The starting design is an 88-residue minibinder with three helices, modelled against the bacterial flagellar protein FlbD. All structures and binding outcomes here are computational estimates, and none has been measured.

Target sequence: MILLTRINGEAFALNPDLIERVEETPDTHITLVDGKHLMVTESLNDVIDAIRRDRATVLALASEVADEVIAADDPEDPNVVPLTTRR

Starting binder sequence: SSLAEEIKKFLLKQIRKERSDIENIKNELKKKDPKRAKRTAKQFEAALERTEIMEKIVEKLAKKIAKAVAKGYEPKVSKYIAILIALL

This is the structural model for those sequences.
């Protein structure tokens, strides 16, 4: 989900995969896959950055749950610390 | 952990609701505007796939929490619970 703001100041969350098109002429218009239109206060570049950050967040969370990555990042993990020094 | 199970149940419920909502939007669009539904089919597929990836992430995190609790690794339990809360 990406957090966006309507032109009236109301915040809302949007699934970025439901975005068909984003245009700035000069206001930012989002066209959804069902043909609905949204006007937001964020710039075109801000919307693009939010979409990229959402994708990076999903990939980072997938990496955090991988046993190998999580084990390497946690010095308190028993797979990293010899049992004889901790027990 | 009872807390980790409750967060898992809540997150899975929200993800499954999002998937159902996407399917309903897709099916309504197929009835009302078949040409647009065909043009946007890949976006609906991507949206549904994203919900499946998120569901797998939540399930894997819950398993890692259970494993960490069984081993008594408190910092790791706290880390994984913090990740689950961040998904809310």
């Amino acid at each position: 989900m990406i957090l966006l703001t309507r032109i009236n100041g109301e915040a809302f969350a949007l699934n970025p995969d439901l975005i068909e098109r984003v245009e700035e002429t000069p206001d930012t218009h989002i066209t959804l896959v069902d043909g609905k239109h949204l006007m937001v206060t964020e710039s075109l570049n801000d919307v693009i950055d939010a979409i990229r950050r959402d994708r990076a967040t999903v990939l980072a969370l997938a990496s955090e749950v991988a046993d190998e990555v999580i084990a390497a990042d946690d010095p308190e993990d028993p797979n990293v610390v010899p049992l004889t020094t901790r027990r | 952990s009872s807390l980790a199970e409750e967060i898992k149940k809540f997150l899975l419920k929200q993800i499954r609701k999002e998937r159902s909502d996407i399917e309903n939007i897709k099916n309504e669009l197929k009835k009302k505007d078949p040409k647009r539904a065909k043009r946007t089919a890949k976006q609906f597929e991507a949206a549904l796939e994203r919900t499946e990836i998120m569901e797998k992430i939540v399930e894997k995190l819950a398993k890692k929490i259970a494993k960490a609790v069984a081993k008594g690794y408190e910092p790791k339990v706290s880390k994984y619970i913090a990740i689950l809360i961040a998904l809310l």

The binder's second helix makes most of the contact. Its early turns meet the target's Asp17, Leu18, Glu20 and the stretch from Leu32 to Gly35, while its later turns lie along a target helix bearing Val58, Leu61, Ala62 and Val65. The first and third binder helices add contacts from the sides. Each trial edits the baseline, the best design so far, which is initially this one.

What is the expected effect of I25Y+A46S+Y80F on binding? It is expected to diminish. In the baseline, binder Ile25 rests against target Asp34 and binder Ala46 against target Asp17, while binder Tyr80 has no steady partner. The variant cannot be placed confidently on the target. A bulky ring at 25 may fit poorly, but the three edits cannot be separated.

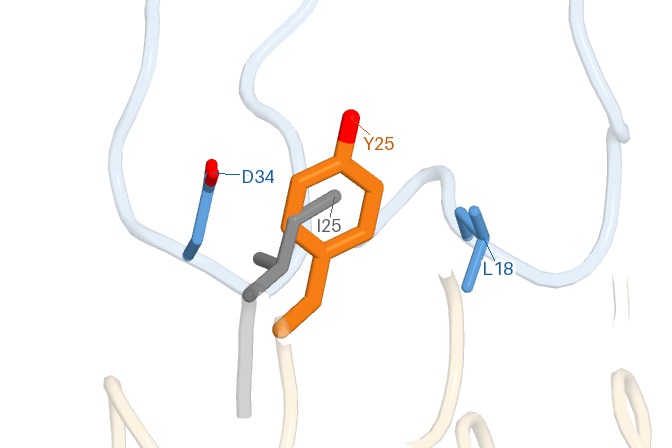
Close-up of I25Y near target Leu18 and Asp34, with the old side chain gray, the new one orange and target residues blue. Dashes in these pictures mark polar contacts in a single prediction; the discussion ignores those that don't recur across predictions.

Does E18G+L29D+A46R leave binding intact? No, it is predicted to impair it severely, and no reliable bound structure emerges. Glycine removes the side chain with which binder Glu18 hydrogen-bonds to target Asn15, and tends to loosen helices. Aspartate replaces binder Leu29 beside target Asp34, inviting repulsion, and arginine may crowd the spot where binder Ala46 meets target Asp17.

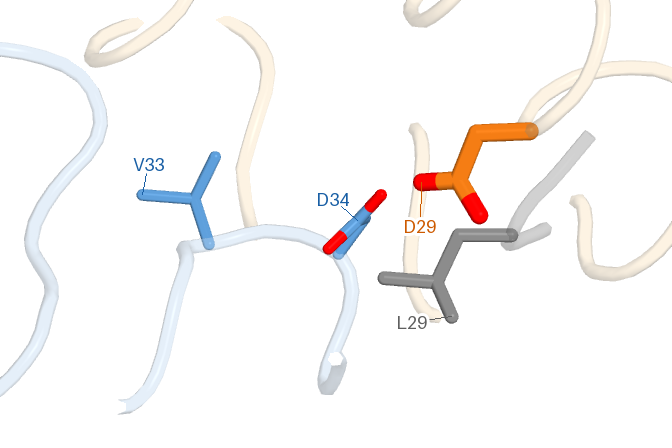
Close-up of L29D with target Val33 and Asp34.

What happens to affinity when R39Y+I57N+L87F is introduced? Predicted affinity falls, and the binder's position becomes uncertain. Tyrosine cannot reproduce binder Arg39's salt bridge to target Glu20. Polar asparagine seems a poor substitute for binder Ile57, which nestles among target Leu61, Ala62 and Val65. The third edit enlarges binder Leu87, another partner of target Leu61.

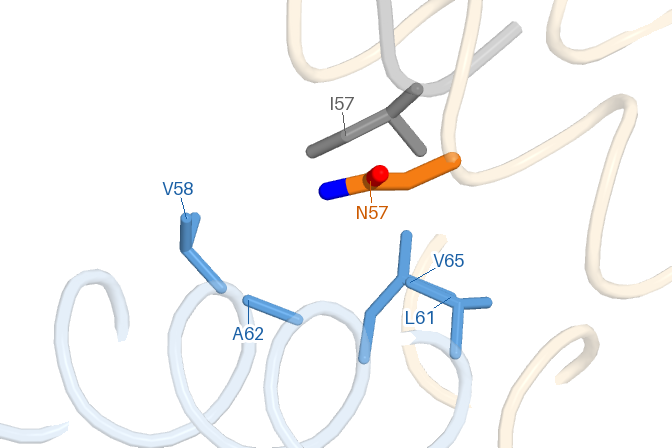
Close-up of I57N with target Val58, Leu61, Ala62 and Val65.

After L29F+R36N+Y73V, does binding go down? Yes, it is predicted to drop sharply, with no dependable pose. Binder Arg36 forms a salt bridge with target Glu20 and hydrogen-bonds to the backbone of target Leu32 and Val33. Short, neutral asparagine is unlikely to do both jobs. It shares suspicion with the larger ring at binder position 29, beside target Asp34, and the change to binder Tyr73, a loop residue without steady contacts.

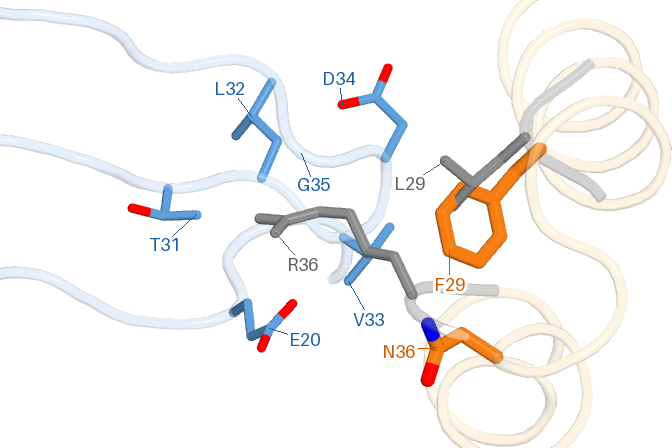
Close-up of R36N and L29F with target Glu20 and Thr31 through Gly35.

What is the verdict on I22L+L61R+K64R? Unfavorable: weaker predicted binding. The binder's Leu61 and Lys64 both lean on target Val65, and that lysine also pairs with target Asp67; binder Ile22 only grazes target Asn15 and Leu18. The variant finds no convincing placement. Two edits are conservative, so the new charge against a nonpolar valine is a plausible, unproven cause.

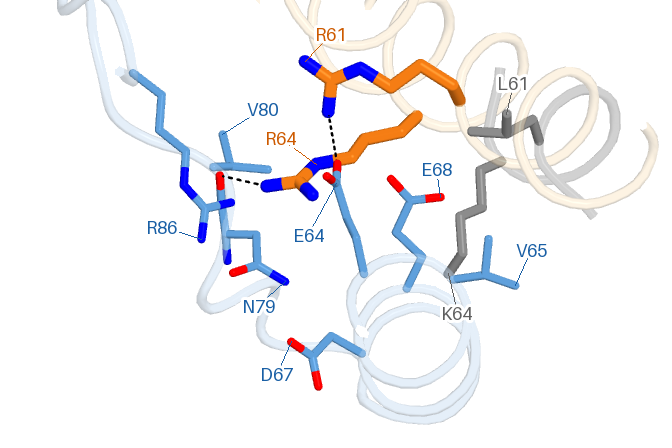
Close-up of K64R and L61R with target residues including Glu64, Val65, Asp67 and Glu68.

Is binding stronger or weaker with A47V+L61F+K64A? Weaker, in the prediction, and the pose is unresolved. Binder Ala47, against target Leu18, and binder Leu61, against target Val65, both grow while staying nonpolar, so crowding is possible. Alanine at binder position 64 also removes the charge that pairs with target Asp67.

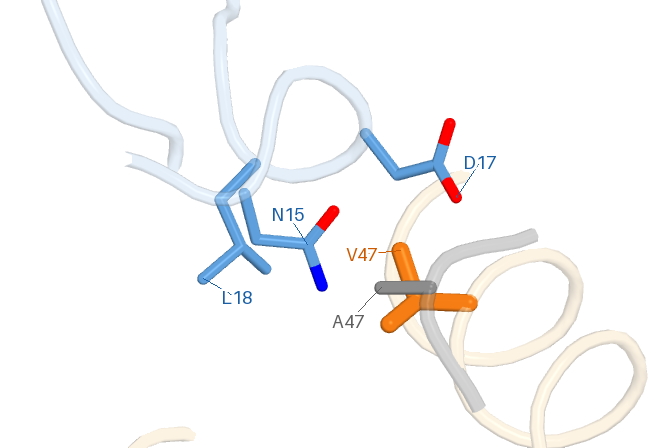
Close-up of A47V with target Asn15, Asp17 and Leu18.

How is A47E+R50K+K79L expected to affect binding? It is expected to diminish it greatly. No trustworthy complex is available to inspect, but the old contacts suggest reasons. Glutamate brings bulk and negative charge to binder position 47, by target Leu18 and near Asp17. Lysine alters the reach of binder Arg50's salt bridge to target Asp54, and leucine cannot keep binder Lys79's bridge to target Glu64.

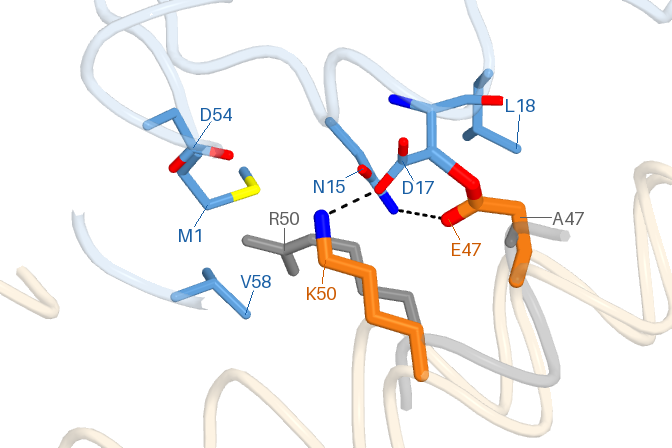
Close-up of R50K and A47E with target residues including Asp17, Leu18, Asp54 and Val58.

Does binding survive F44S intact? No, the edit is predicted to impair it. Binder Phe44 lies against target Leu18 and Val33, and with serine there the binder has no well-defined placement. This lone edit suggests that a small polar side chain cannot replace the ring's hydrophobic packing.

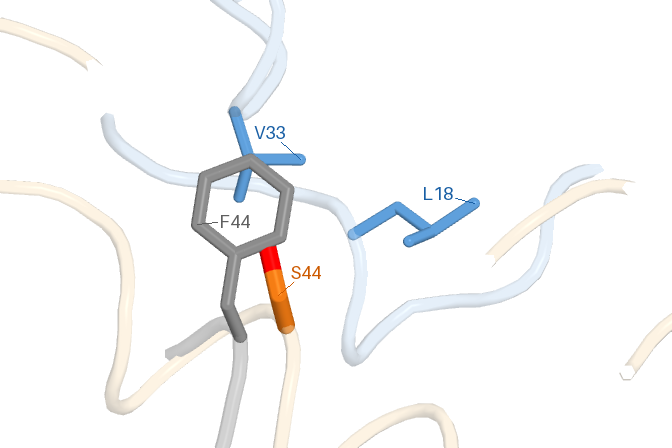
Close-up of F44S with target Leu18 and Val33.

What happens to affinity with K76R? Computed affinity holds steady. Binder Lys76, on the third helix, merely brushes target Asp74, whereas arginine forms salt bridges with target Glu68 and Asp77. Elsewhere, binder Arg36 comes close to the like-charged target Arg21. The new bridges bring no net gain, perhaps because water competes for exposed charges, and the baseline stays.

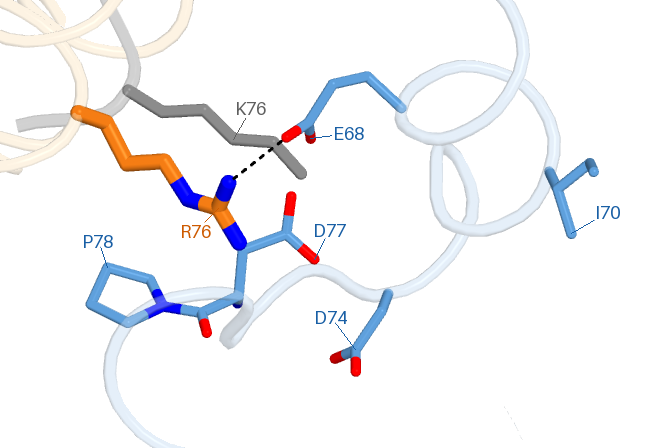
Close-up of K76R with target residues including Glu68, Asp74 and Asp77.

Does binding go down after A47Q? Yes, steeply, according to the prediction. Binder Ala47 sets only a methyl group against target Leu18, and glutamine leaves the binder without a credible pose. The valine and glutamate variants also lost, though alongside other edits. Together they suggest a space too tight for larger side chains.

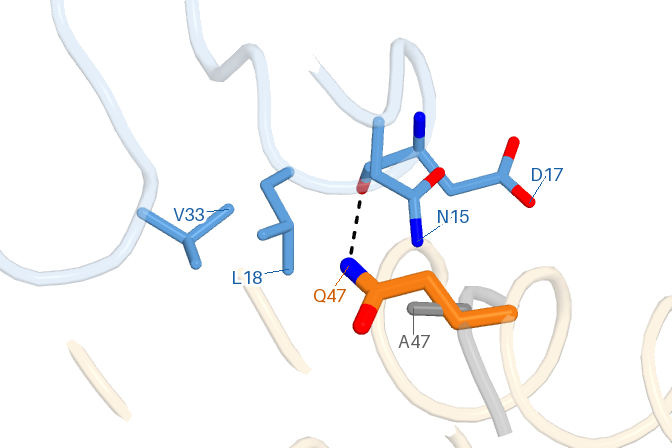
Close-up of A47Q with target Asn15, Asp17, Leu18 and Val33.

What is the binding verdict on Q43N? Favorable: stronger predicted binding. Binder Gln43 simply rests on target Val33. Asparagine keeps that contact and hydrogen-bonds to the backbone of target Asp17 and Ile19, while binder Thr40 gains contact with target Glu20. Being one carbon shorter apparently positions the amide better. This variant becomes the baseline.

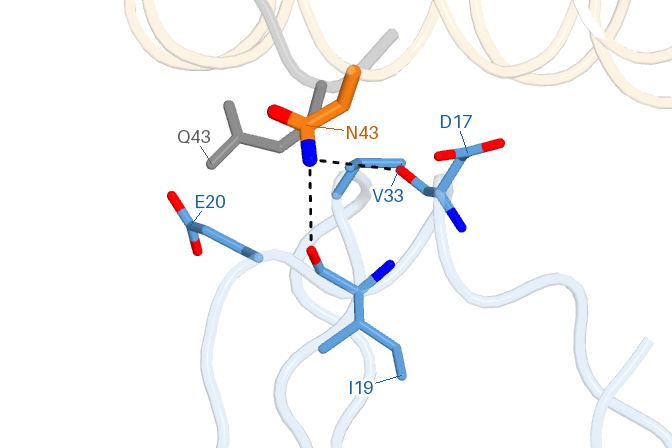
Close-up of Q43N with target Asp17, Ile19, Glu20 and Val33.

Stronger or weaker: which describes T40V+R50M+K64R? Weaker, as modelled. Binder Val40 keeps threonine's contacts with target Glu20 and Val33. Binder Met50 trades the salt bridge to target Asp54 for packing on Val58. Binder position 64 shifts from target Glu68 and Val69 to Val65, hydrogen-bonding to its backbone. Binder Asn43 also loses its bond to target Asp17, which may contribute, but no single edit can be blamed.

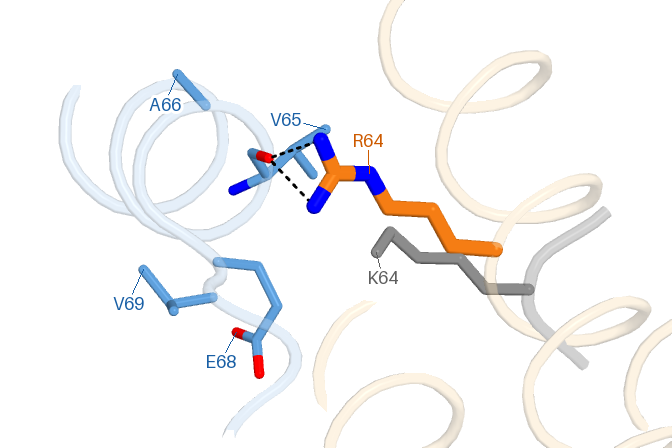
Close-up of K64R with target Val65, Ala66, Glu68 and Val69.

What effect is I25M+R50M+I83D expected to have? It is expected to enhance binding. Binder Met25 keeps isoleucine's contact with target Asp34 and also reaches Leu18, while binder Met50 again exchanges target Asp54 for Val58. Flexible, nonpolar methionine plausibly suits both spots. Binder Asp83 touches target Leu61 but puts like charge near Glu64, where isoleucine packed. Elsewhere, binder Lys64 gains a salt bridge to target Glu68, and binder Asn43 loses its bond to target Ile19. The credit belongs to the combination, and all three edits enter the baseline.

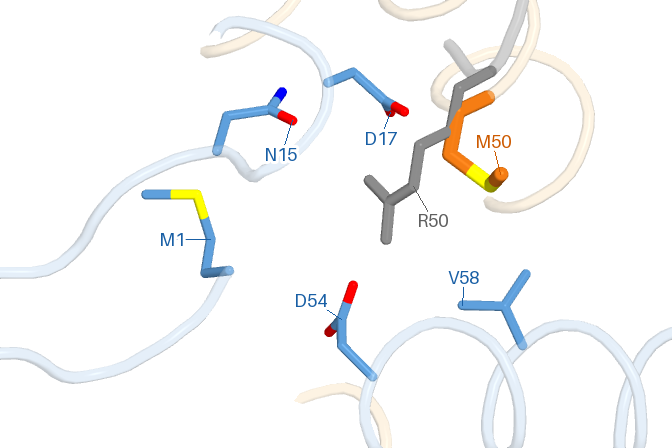
Close-up of R50M with target residues including Asp17, Asp54 and Val58.

Does R36F+K60I+K71L leave binding intact? No, it is predicted to impair it badly. Binder Phe36 still touches target Asp34 and Gly35, but loses arginine's salt bridge to Glu20 and its backbone hydrogen bonds. Binder Ile60 adds target Val69 to lysine's contact with Val65, and position 71 remains without a steady partner. Both variants lacking Arg36 fare far worse, which points to its polar contacts, though neither isolates it.

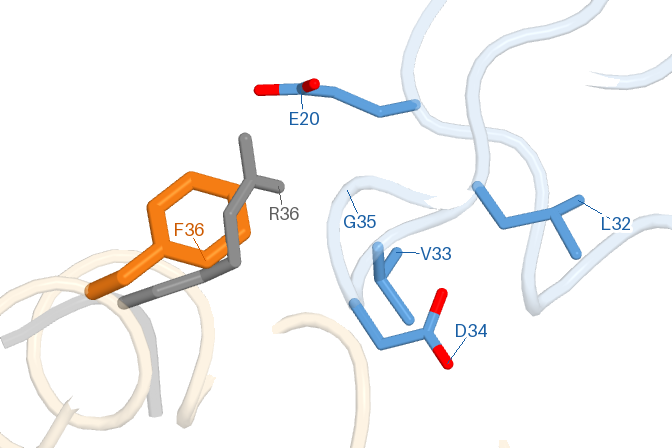
Close-up of R36F with target Glu20 and Leu32 through Gly35.

What happens to affinity when L11F+K64R+K67R goes in? Predicted affinity rises. Binder Arg64 keeps lysine's packing on target Val65 and salt bridge to Glu68, and adds a hydrogen bond to the backbone of target Glu64. Binder Arg67 also pairs with target Glu68, where lysine only skimmed Asp73. Position 11 has no steady target contact before or after. Elsewhere, binder Ile22 gains contact with target Leu18 as binder Phe44 loses it, and binder Leu88 forms a backbone hydrogen bond with target Met1. Arginine's broad charged tip may suit this acidic stretch, but K64R also appears in two losing variants, so context seems to matter. All three edits are carried forward.

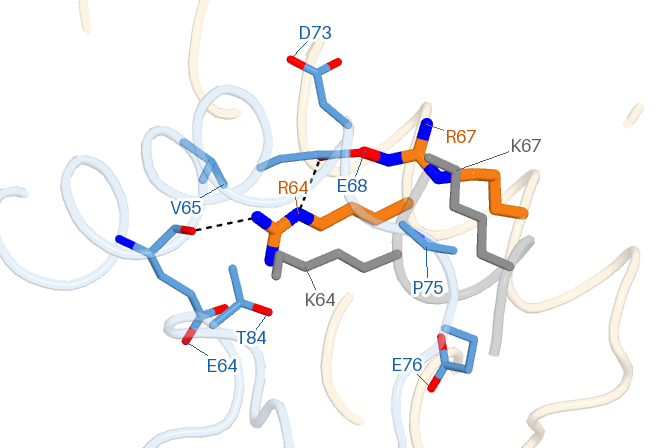
Close-up of K64R and K67R with target residues including Glu64, Val65, Glu68 and Asp73.

After I22M+T40I+R67S, does binding go down? Yes, a large drop is predicted. Binder Met22 and Ile40 keep their predecessors' contacts with target Leu18 and Val33, respectively. Binder Ser67 loses the salt bridge to target Glu68, and binder Arg36 slips off target Gly35. The missing bridge may matter, but the contacts do not fully explain so large a loss.

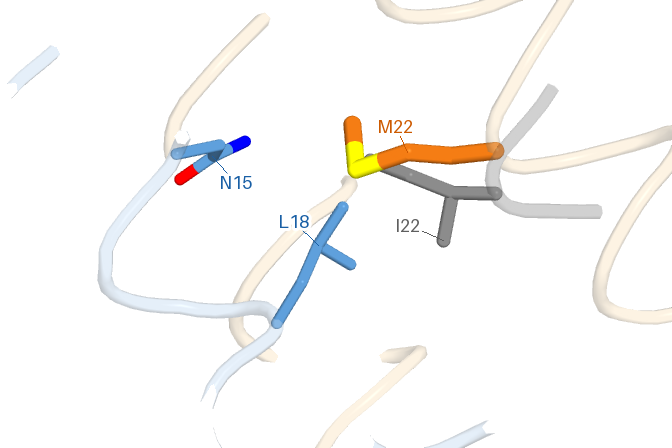
Close-up of I22M with target Asn15 and Leu18.

What is the verdict on K26R+T40V+M54K? Indifferent: no real change in predicted binding. Binder Val40 sits on target Val33 much as the similarly shaped threonine does. Position 26 has no steady contact either way, and binder Lys54 only brushes target Met1 and Val58, replacing a methionine without a steady partner. Binder Phe44 regains target Leu18 as binder Ile22 loses it. The baseline stays.

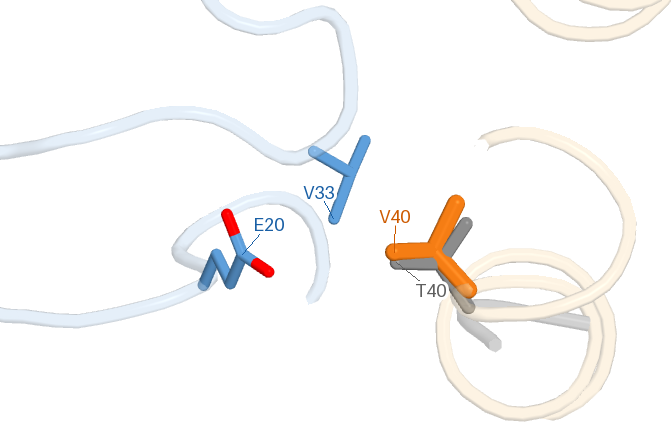
Close-up of T40V with target Glu20 and Val33.

The best design overall therefore carries L11F+I25M+Q43N+R50M+K64R+K67R+I83D. Its modelled interface is confident, and it is predicted to bind far better than the start.

Final binder sequence: SSLAEEIKKFFLKQIRKERSDIENMKNELKKKDPKRAKRTAKNFEAALEMTEIMEKIVEKLAKRIARAVAKGYEPKVSKYIADLIALL

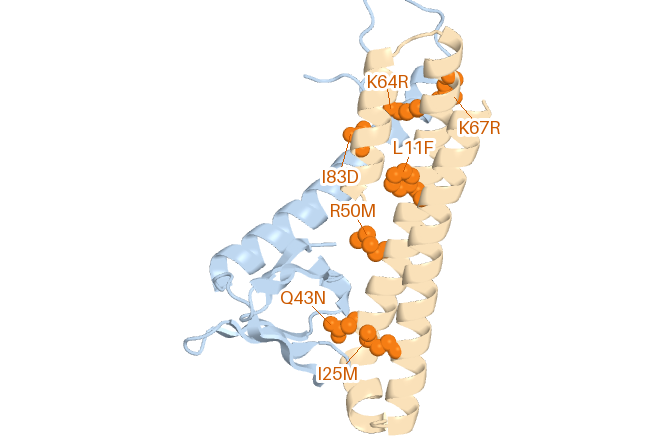
The whole final complex, with the target pale blue, the binder pale orange and side chains that differ from the start as orange spheres.

The predictions favor a binder that covers two nonpolar patches on FlbD and pairs with the acids beside them. At target Leu18 and Val33, they favor phenylalanine at binder position 44, a small alanine at 47 and asparagine over glutamine at 43, although that asparagine's backbone hydrogen bonds are absent from the final model. Along target Val58, Leu61, Ala62 and Val65, they favor nonpolar side chains such as binder Met50, Ile57, Leu61 and Leu87, which Met25 complements at the first patch. For the acids, they favor binder Arg36 and Arg39 facing target Glu20, and Arg64 and Arg67 facing target Glu68. Most of these preferences are inferred from combined edits.

The clearest things to avoid are serine at binder position 44 and glutamine at 47, each predicted to weaken binding on its own. Replacing binder Arg36, or putting polar side chains against the target's nonpolar helix face, also looks risky. Extra salt bridges at the rim, as from binder position 76, do not by themselves ensure a predicted gain.